The target is a nucleotidyltransferase domain-containing protein from a Chloroflexota bacterium.

Target sequence: MTRLPKLASNERLALNEYLARLRQQFAEKIVHVWLYGSKARGDSGSEADIDLLVVTQADGWEFEKKVNRLAVEIDLAYDVVLSDHLVDIDRFKQMAARHEPLYHSIQREGVDLWTTELQPTT

Starting binder sequence: QYKNEENLDKFIKARDKYKDSSFNLKQFKEKLEEKANGGFSDDDIELYEELYNLEQYYKRLFLEAIEAAKQ

In silico complex, binder last:
Amino acid sequence: MTRLPKLASNERLALNEYLARLRQQFAEKIVHVWLYGSKARGDSGSEADIDLLVVTQADGWEFEKKVNRLAVEIDLAYDVVLSDHLVDIDRFKQMAARHEPLYHSIQREGVDLWTTELQPTT
Amino acid sequence: QYKNEENLDKFIKARDKYKDSSFNLKQFKEKLEEKANGGFSDDDIELYEELYNLEQYYKRLFLEAIEAAKQ
């Protein structure tokens, strides 16, 4: 049973908005949104980026530009730094096949936000 | 708010440079962690310092751009 890491209120709101806008505009192009790094481990400092690996079905500079624009708007609105790195599904499969250390770290410690709902903080 | 698409595109590109340098640094850190018991070469240390300095440089430029956009 996977539990979501504790996030600050602004960080949780930022991720919820990011995911909602991705689902609204790009649902059929997104395969995973992996939260990784110190936020996924729960050992982050107050200044830490929110590390995201966004796995996509297709790419193109127009699609990537739109996602980057969305992320910038959220950075400014919620006072966070989304470090969202986009990779297509073929590259993600290469990371797995090559046993890349970052891929293993994500599989060990990451949270797939595309399939996992964030819980509200009370 | 942004005044036109070209100015927003330049801001997005600054963000991309920071994100790429941050990702490269994180990938290299994970690689180093896998070989920590085998020791680090001088070349490993030097490359880490270069990637770290690049990440810090682009981070500073990006955060300055954010502050300017809030004005």
């Amino acid at each position: 049973m996977t539990r979501l890491p504790k996030l600050a209120s602004n960080e949780r709101l930022a991720l919820n908005e990011y995911l909602a806008r991705l689902r609204q505009q790009f649902a059929e192009k997104i395969v995973h949104v992996w939260l990784y790094g110190s936020k996924a481990r729960g050992d982050s400092g107050s200044e830490a980026d929110i590390d995201l690996l966004v796995v996509t079905q297709a790419d193109g500079w127009e699609f990537e530009k739109k996602v980057n624009r969305l992320a910038v708007e959220i950075d400014l609105a919620y006072d966070v730094v989304l470090s969202d790195h986009l990779v297509d599904i073929d590259r993600f499969k290469q990371m797995a096949a090559r046993h890349e250390p970052l891929y293993h770290s994500i599989q060990r410690e990451g949270v797939d936000l595309w399939t996992t709902e964030l819980q509200p903080t009370t | 708010q942004y005044k036109n698409e070209e100015n927003l595109d330049k801001f997005i590109k600054a963000r991309d440079k920071y994100k790429d340098s941050s990702f490269n640094l994180k990938q290299f850190k994970e690689k180093l962690e896998e070989k920590a018991n085998g020791g680090f070469s001088d070349d490993d240390i030097e490359l880490y310092e270069e990637l770290y300095n690049l990440e810090q440089y682009y981070k500073r430029l990006f955060l300055e751009a954010i502050e300017a956009a809030k004005q």

Nothing here was measured in a binding experiment: all structures and outcomes are a model's predictions.

## Design 1: F11R+F23E

F11R+F23E ranks worse than the starting binder, which remains the parent sequence. Both positions lie on the binder's first helix, where Phe11 rests on target Val72 and Phe23 sits against target Leu53, His85 and Leu102. With both rings replaced, the model cannot place the binder reliably. Charged side chains probably suit these largely nonpolar patches poorly, though either edit could be responsible.

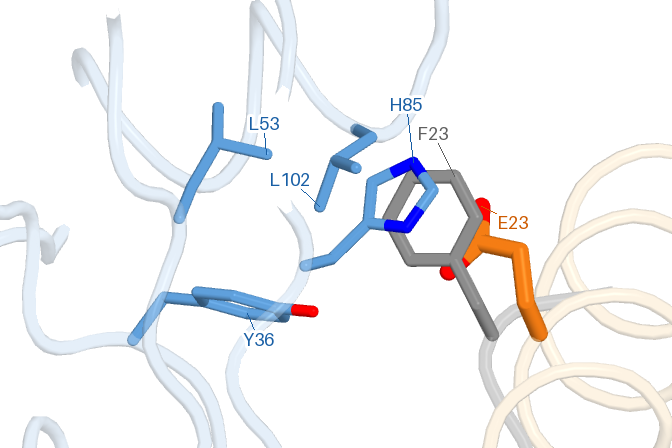
F23E beside target Leu53, His85 and Leu102, with the old side chain in gray, the new one in orange and target residues in blue. In every panel, a dashed line is a polar contact in that particular model; the description keeps to bonds found in a majority of the models.

## Design 2: K26R+E30Q

With K26R+E30Q, the design is less likely to bind, by the model, and neither edit is kept. In the parent sequence, Lys26 forms a salt bridge with target Asp51, while Glu30 lies against target Pro101 and Leu102 and hydrogen-bonds to Ser105. Both edits are chemically mild, yet no dependable binding pose emerges, so the cause is unclear.

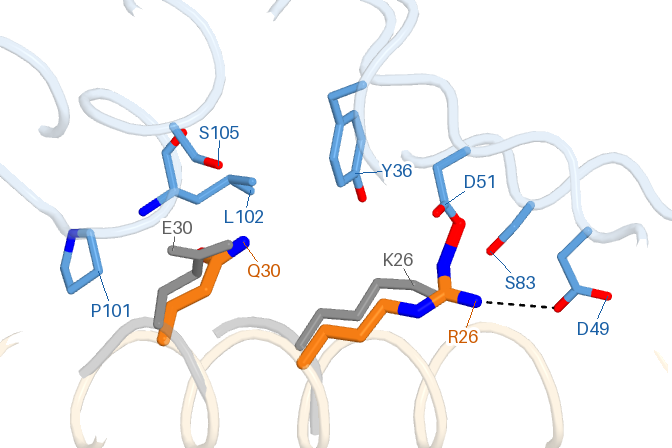
E30Q and K26R, with target Asp51, Pro101, Leu102 and Ser105.

## Design 3: D16R+S22H

D16R+S22H ranks better and becomes the parent sequence. Midway along the first helix, Ser22 hardly reaches the target, whereas the larger His22 lies against target Asp49 and hydrogen-bonds to Asp51. Binder position 16 trades a hydrogen bond with target Asn68 for contact with Trp61, and binder Arg15 takes up Asn68. A hydrogen-bond donor that reaches the two aspartates plausibly helps, but the edits share the credit.

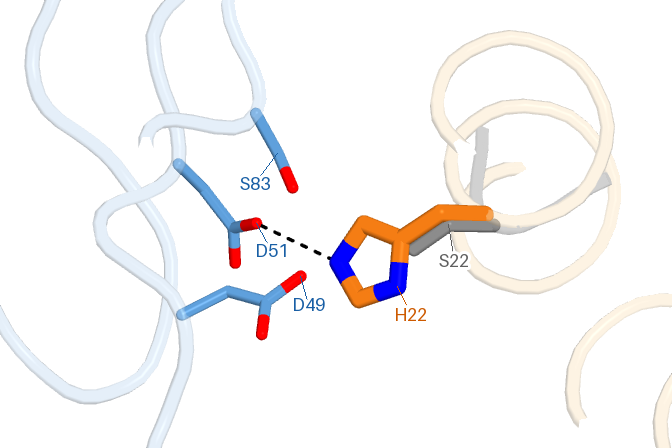
S22H near target Asp49, Asp51 and Ser83.

## Design 4: R15K

The single edit R15K makes binding more likely, by the model, and is carried forward. Binder Arg15 forms salt bridges with target Asp75 and Asp84. Lys15 keeps the Asp75 bridge, the contact with target Val72 and a hydrogen bond to the backbone of Leu82, but gives up Asp84, Asn68 and Ala71. These losses do not explain the gain. Perhaps arginine's broad tip is awkward to fit here.

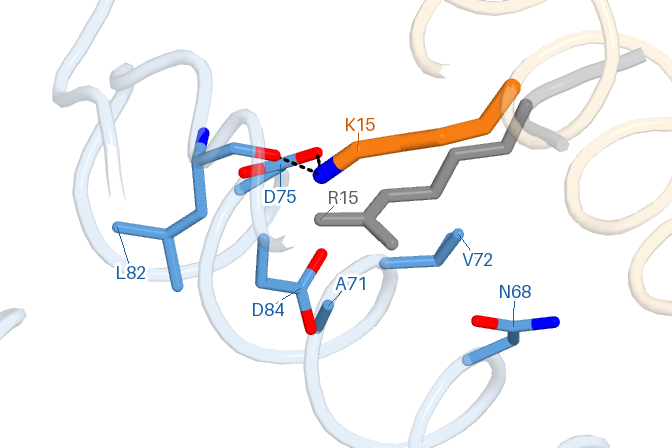
R15K among target Val72, Asp75, Leu82 and Asp84.

## Design 5: H22F+I66L

H22F+I66L ranks far worse, so the parent sequence stands. Binder Phe22 touches target Asp51 but cannot hydrogen-bond to it as histidine does. Binder Lys26 also loses its salt bridge to Asp51 and sits near the like-charged target Arg41. On the second helix, Leu66 meets target Leu76 just as Ile66 does, which makes the lost polar pairing around position 22 the likelier cause.

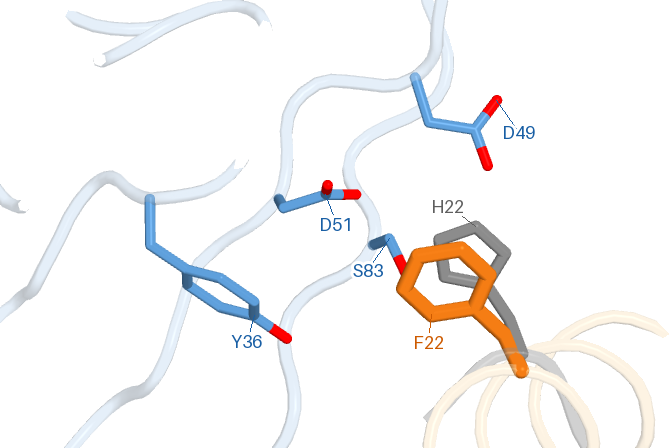
H22F with target Tyr36, Asp49, Asp51 and Ser83.

## Design 6: K15R+Y18F+H22A+K59E

The combination K15R+Y18F+H22A+K59E is far less likely to bind, by the model, and is discarded. No reliable complex is predicted, so only the old contacts offer clues. The edits remove the groups through which binder Tyr18 and His22 hydrogen-bond to target Asp49 and Asp51, and Glu59 would put a negative charge near Asp49. K15R also undoes an earlier gain. Any of these could contribute.

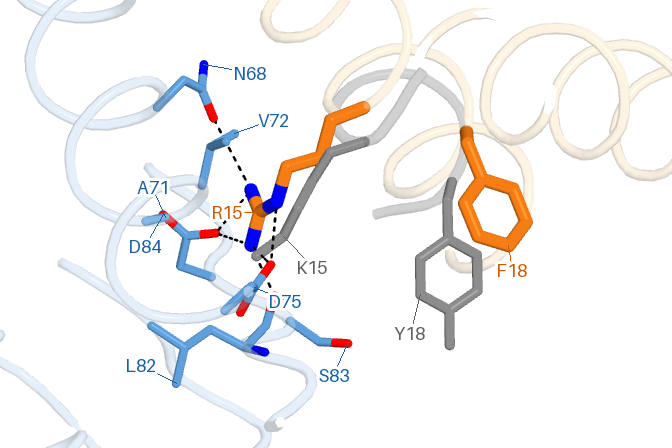
K15R and Y18F, with target Val72, Asp75, Leu82, Ser83 and Asp84.

## Design 7: L8N+D9E+H22Q+E34L

L8N+D9E+H22Q+E34L ranks far worse and is set aside. In the parent sequence, Leu8 leans on target Arg69, His22 engages target Asp49 and Asp51, Glu34 touches target Pro101, and Asp9 has no lasting partner. The edited binder finds no convincing position on the target. Losing His22 is again a suspect, although the accompanying edits prevent a firm conclusion.

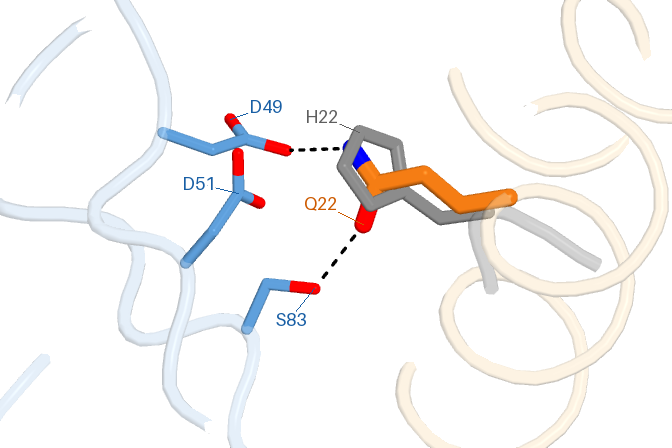
H22Q alongside target Asp49, Asp51 and Ser83.

## Design 8: Q1M+L8H+D9V+F11Y

Near the binder's N-terminus, Q1M+L8H+D9V+F11Y ranks worse and is not kept. Binder Tyr11 makes more contact than Phe11, lying against target Val72, Asp75 and Leu76 and hydrogen-bonding to Asp75. However, binder His8 only grazes target Arg69, where Leu8 packs, and neither Met1 nor Val9 holds a contact. Binder Tyr2, Lys15 and His22 also lose some packing. These scattered losses may outweigh the new hydrogen bond.

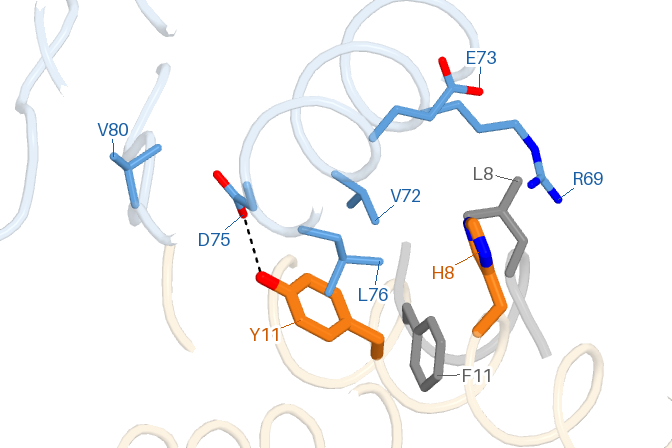
F11Y and L8H, with target Arg69, Val72, Asp75 and Leu76.

## Design 9: Y18H+K19I+K26A+E55D

Y18H+K19I+K26A+E55D ranks better, and all four edits enter the parent sequence. Binder His18 preserves the tyrosine's hydrogen bond to target Asp49. Ile19 replaces the lysine's polar bonds to target Asn68 and Asp84 with packing against Asp84 and His85. Binder Ala26 gives up the salt bridge to target Asp51, and position 55 stays out of steady contact.

Meanwhile, binder Phe11, Ile12 and Lys15 gain packing on the target helix bearing Asn68, Ala71 and Val72. A closer fit may more than repay the lost salt bridges, which often contribute little when exposed to water.

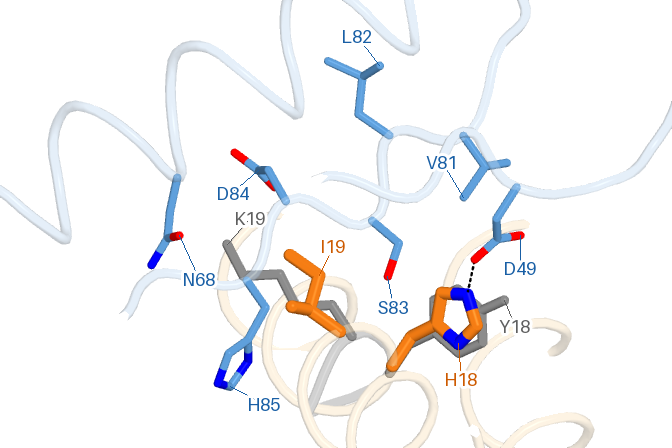
K19I and Y18H, with target Asp49, Asn68, Asp84 and His85.

## Design 10: E5K+H18R

After E5K+H18R, the model finds binding far less likely, and the parent sequence is unchanged. Binder Arg18 turns the hydrogen bond with target Asp49 into a salt bridge. But reversing the charge at binder position 5 removes the bridge to target Arg69, and binder Lys70 loses its own to target Asp79. Binder Leu8 and Phe11 lose packing too. The reversal is a plausible culprit, though it is not tested alone.

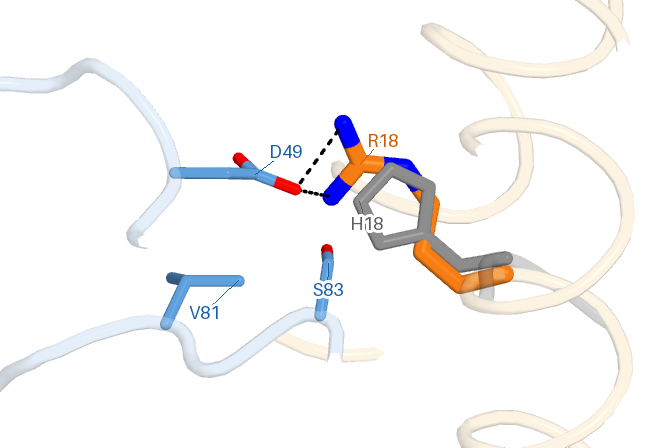
H18R near target Asp49, Val81 and Ser83.

## Design 11: F23Y

F23Y ranks about the same as the parent sequence, which keeps Phe23. Either ring sits against target Leu53, His85 and Leu102, although with tyrosine, binder Phe11 loses contact with target Leu76. The patch appears to accept the extra hydroxyl without rewarding it.

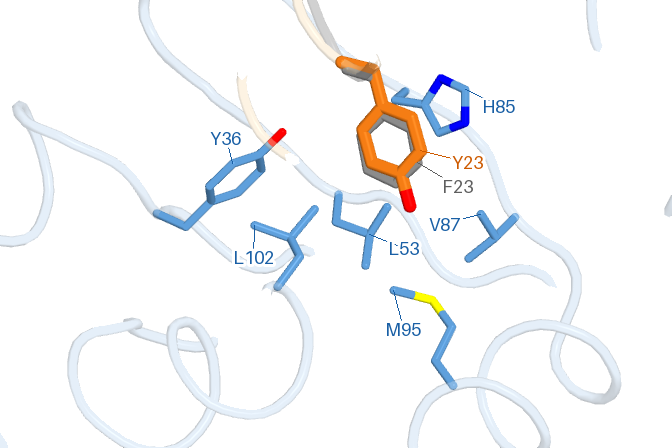
F23Y with target Leu53, His85 and Leu102.

## Design 12: E30A+I66K

E30A+I66K is more likely to bind, by the model, and both edits are kept. Binder Ala30 still touches target Pro101 and Leu102, without the glutamate's hydrogen bond to Ser105. On the second helix, Lys66 exchanges the isoleucine's contact with target Leu76 for a salt bridge to Asp79 and a hydrogen bond to the backbone of Val80. Binder Glu34 also gains a hydrogen bond to target His104. Both edits make the binder more positive, which may suit this aspartate-rich surface.

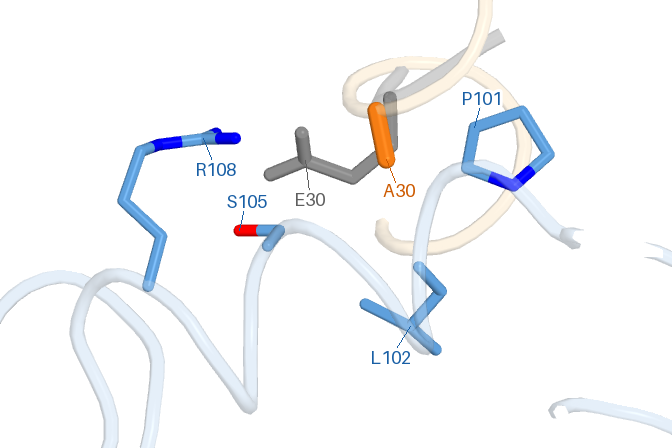
E30A beside target Pro101, Leu102 and Ser105.

## Design 13: R16W+A30D

The pair R16W+A30D ranks far worse and is dropped. Binder Trp16 rests on target Asn68, as Arg16 now does in the parent sequence. Binder Asp30 hydrogen-bonds to target Ser105 but leaves Leu102, and the bond between binder Glu34 and target His104 disappears. Removing a positive charge and adding a negative one may be costly against an acidic site, but the edits' effects cannot be separated.

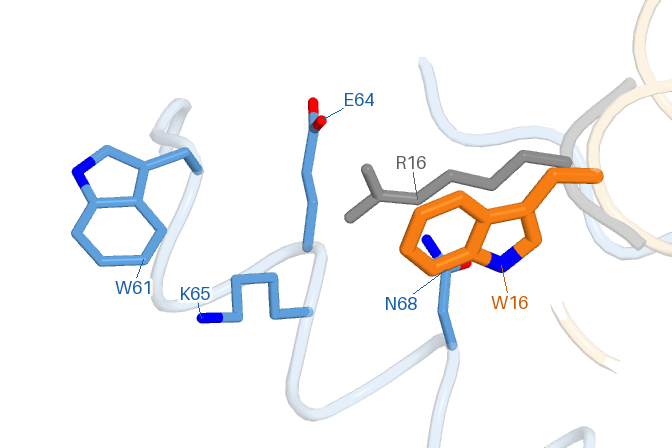
R16W with target Trp61, Glu64, Lys65 and Asn68.

## Design 14: K15A+A69V

K15A+A69V ranks better and becomes the parent sequence. Binder Ala15 merely brushes target Val72, losing the lysine's bonds to Asp75 and the Leu82 backbone. Near the end of the second helix, Val69 reaches target Leu76, where alanine has no steady contact. Binder Ile12 gains packing on target Asn68, and binder Phe62 on target Asp75. As in design 9, added packing seems to compensate for lost polar bonds.

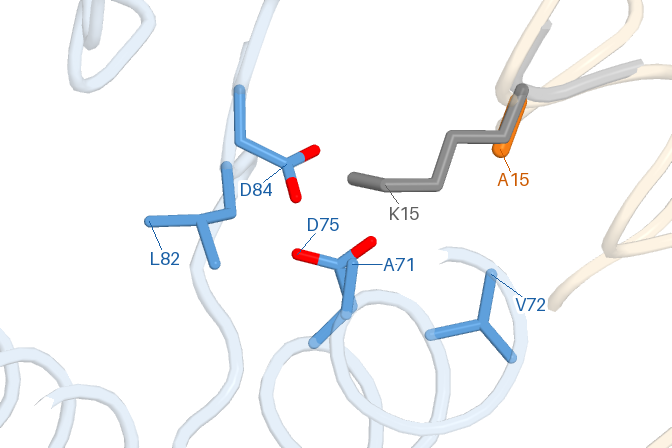
K15A among target Ala71, Val72, Asp75 and Leu82.

## Design 15: I12A+Y57K

With I12A+Y57K, binding is far less likely, by the model, and neither edit goes forward. In the parent sequence, Ile12 nestles against target Asn68, Arg69 and Val72, while Tyr57 on the binder's second helix has no stable target contact. The edited design yields no trustworthy pose. The old contacts point toward Ile12, although Y57K could affect the binder's own fold.

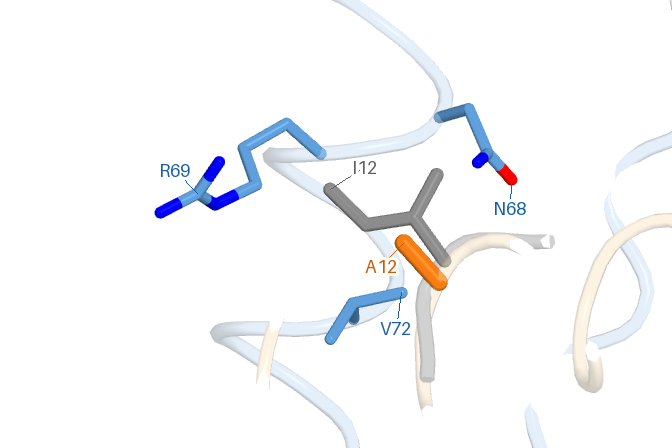
I12A near target Asn68, Arg69 and Val72.

## Design 16: I12A

I12A alone ranks far worse, leaving the parent sequence in place. Again the model cannot settle on a complex, so this edit is enough for a large drop without Y57K. Alanine's methyl group is probably too short to fill the space that isoleucine occupies against target Asn68, Arg69 and Val72.

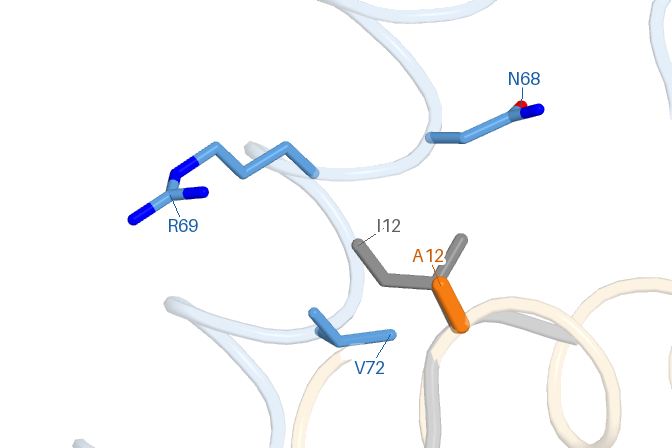
I12A laid onto the earlier design's pose, with target Asn68, Arg69 and Val72.

## The resulting binder

Design 14 is the best overall. It ranks far better than the start, and its interface is predicted with confidence. Relative to the start, it carries R15A+D16R+Y18H+K19I+S22H+K26A+E30A+E55D+I66K+A69V.

Final sequence: QYKNEENLDKFIKAARKHIDSHFNLAQFKAKLEEKANGGFSDDDIELYEELYNLDQYYKRLFLEAKEAVKQ

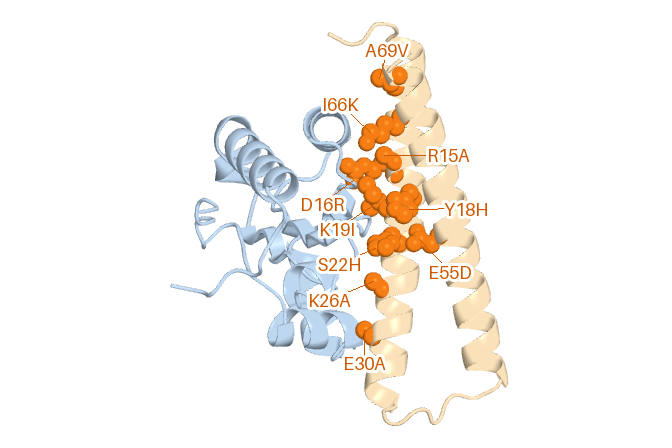
The whole final complex, with the target in pale blue, the binder in pale orange and side chains that differ from the start as orange spheres.

## What the predictions favor

The predictions favor nonpolar packing on two parts of the target. Along the target helix from Asn68 to Leu76, binder Ile12 has the clearest support, with Phe11, Phe62 and Val69 extending the contact. At target Leu53, His85 and Leu102, an aromatic ring at binder position 23 works about equally well as phenylalanine or tyrosine, flanked by Ile19 and a small Ala30.

Opposite the target's aspartates, they favor hydrogen-bond donors and positive charges: binder His18, His22 and Lys59 around target Asp49 and Asp51, binder Arg16 at target Asp84, and binder Lys66 at target Asp79. Target Arg69 is matched by the binder's acidic Glu5. Not every salt bridge needs keeping, since better-ranked designs shed those at binder positions 15, 19 and 26.

The model argues most directly against alanine at binder position 12, and prefers lysine to arginine at 15, where the best design has alanine. With less certainty, because these edits come in combinations, it also disfavors replacing His22, putting charges at 11 and 23, reversing the charge at 5 or 59, and pairing Trp16 with Asp30.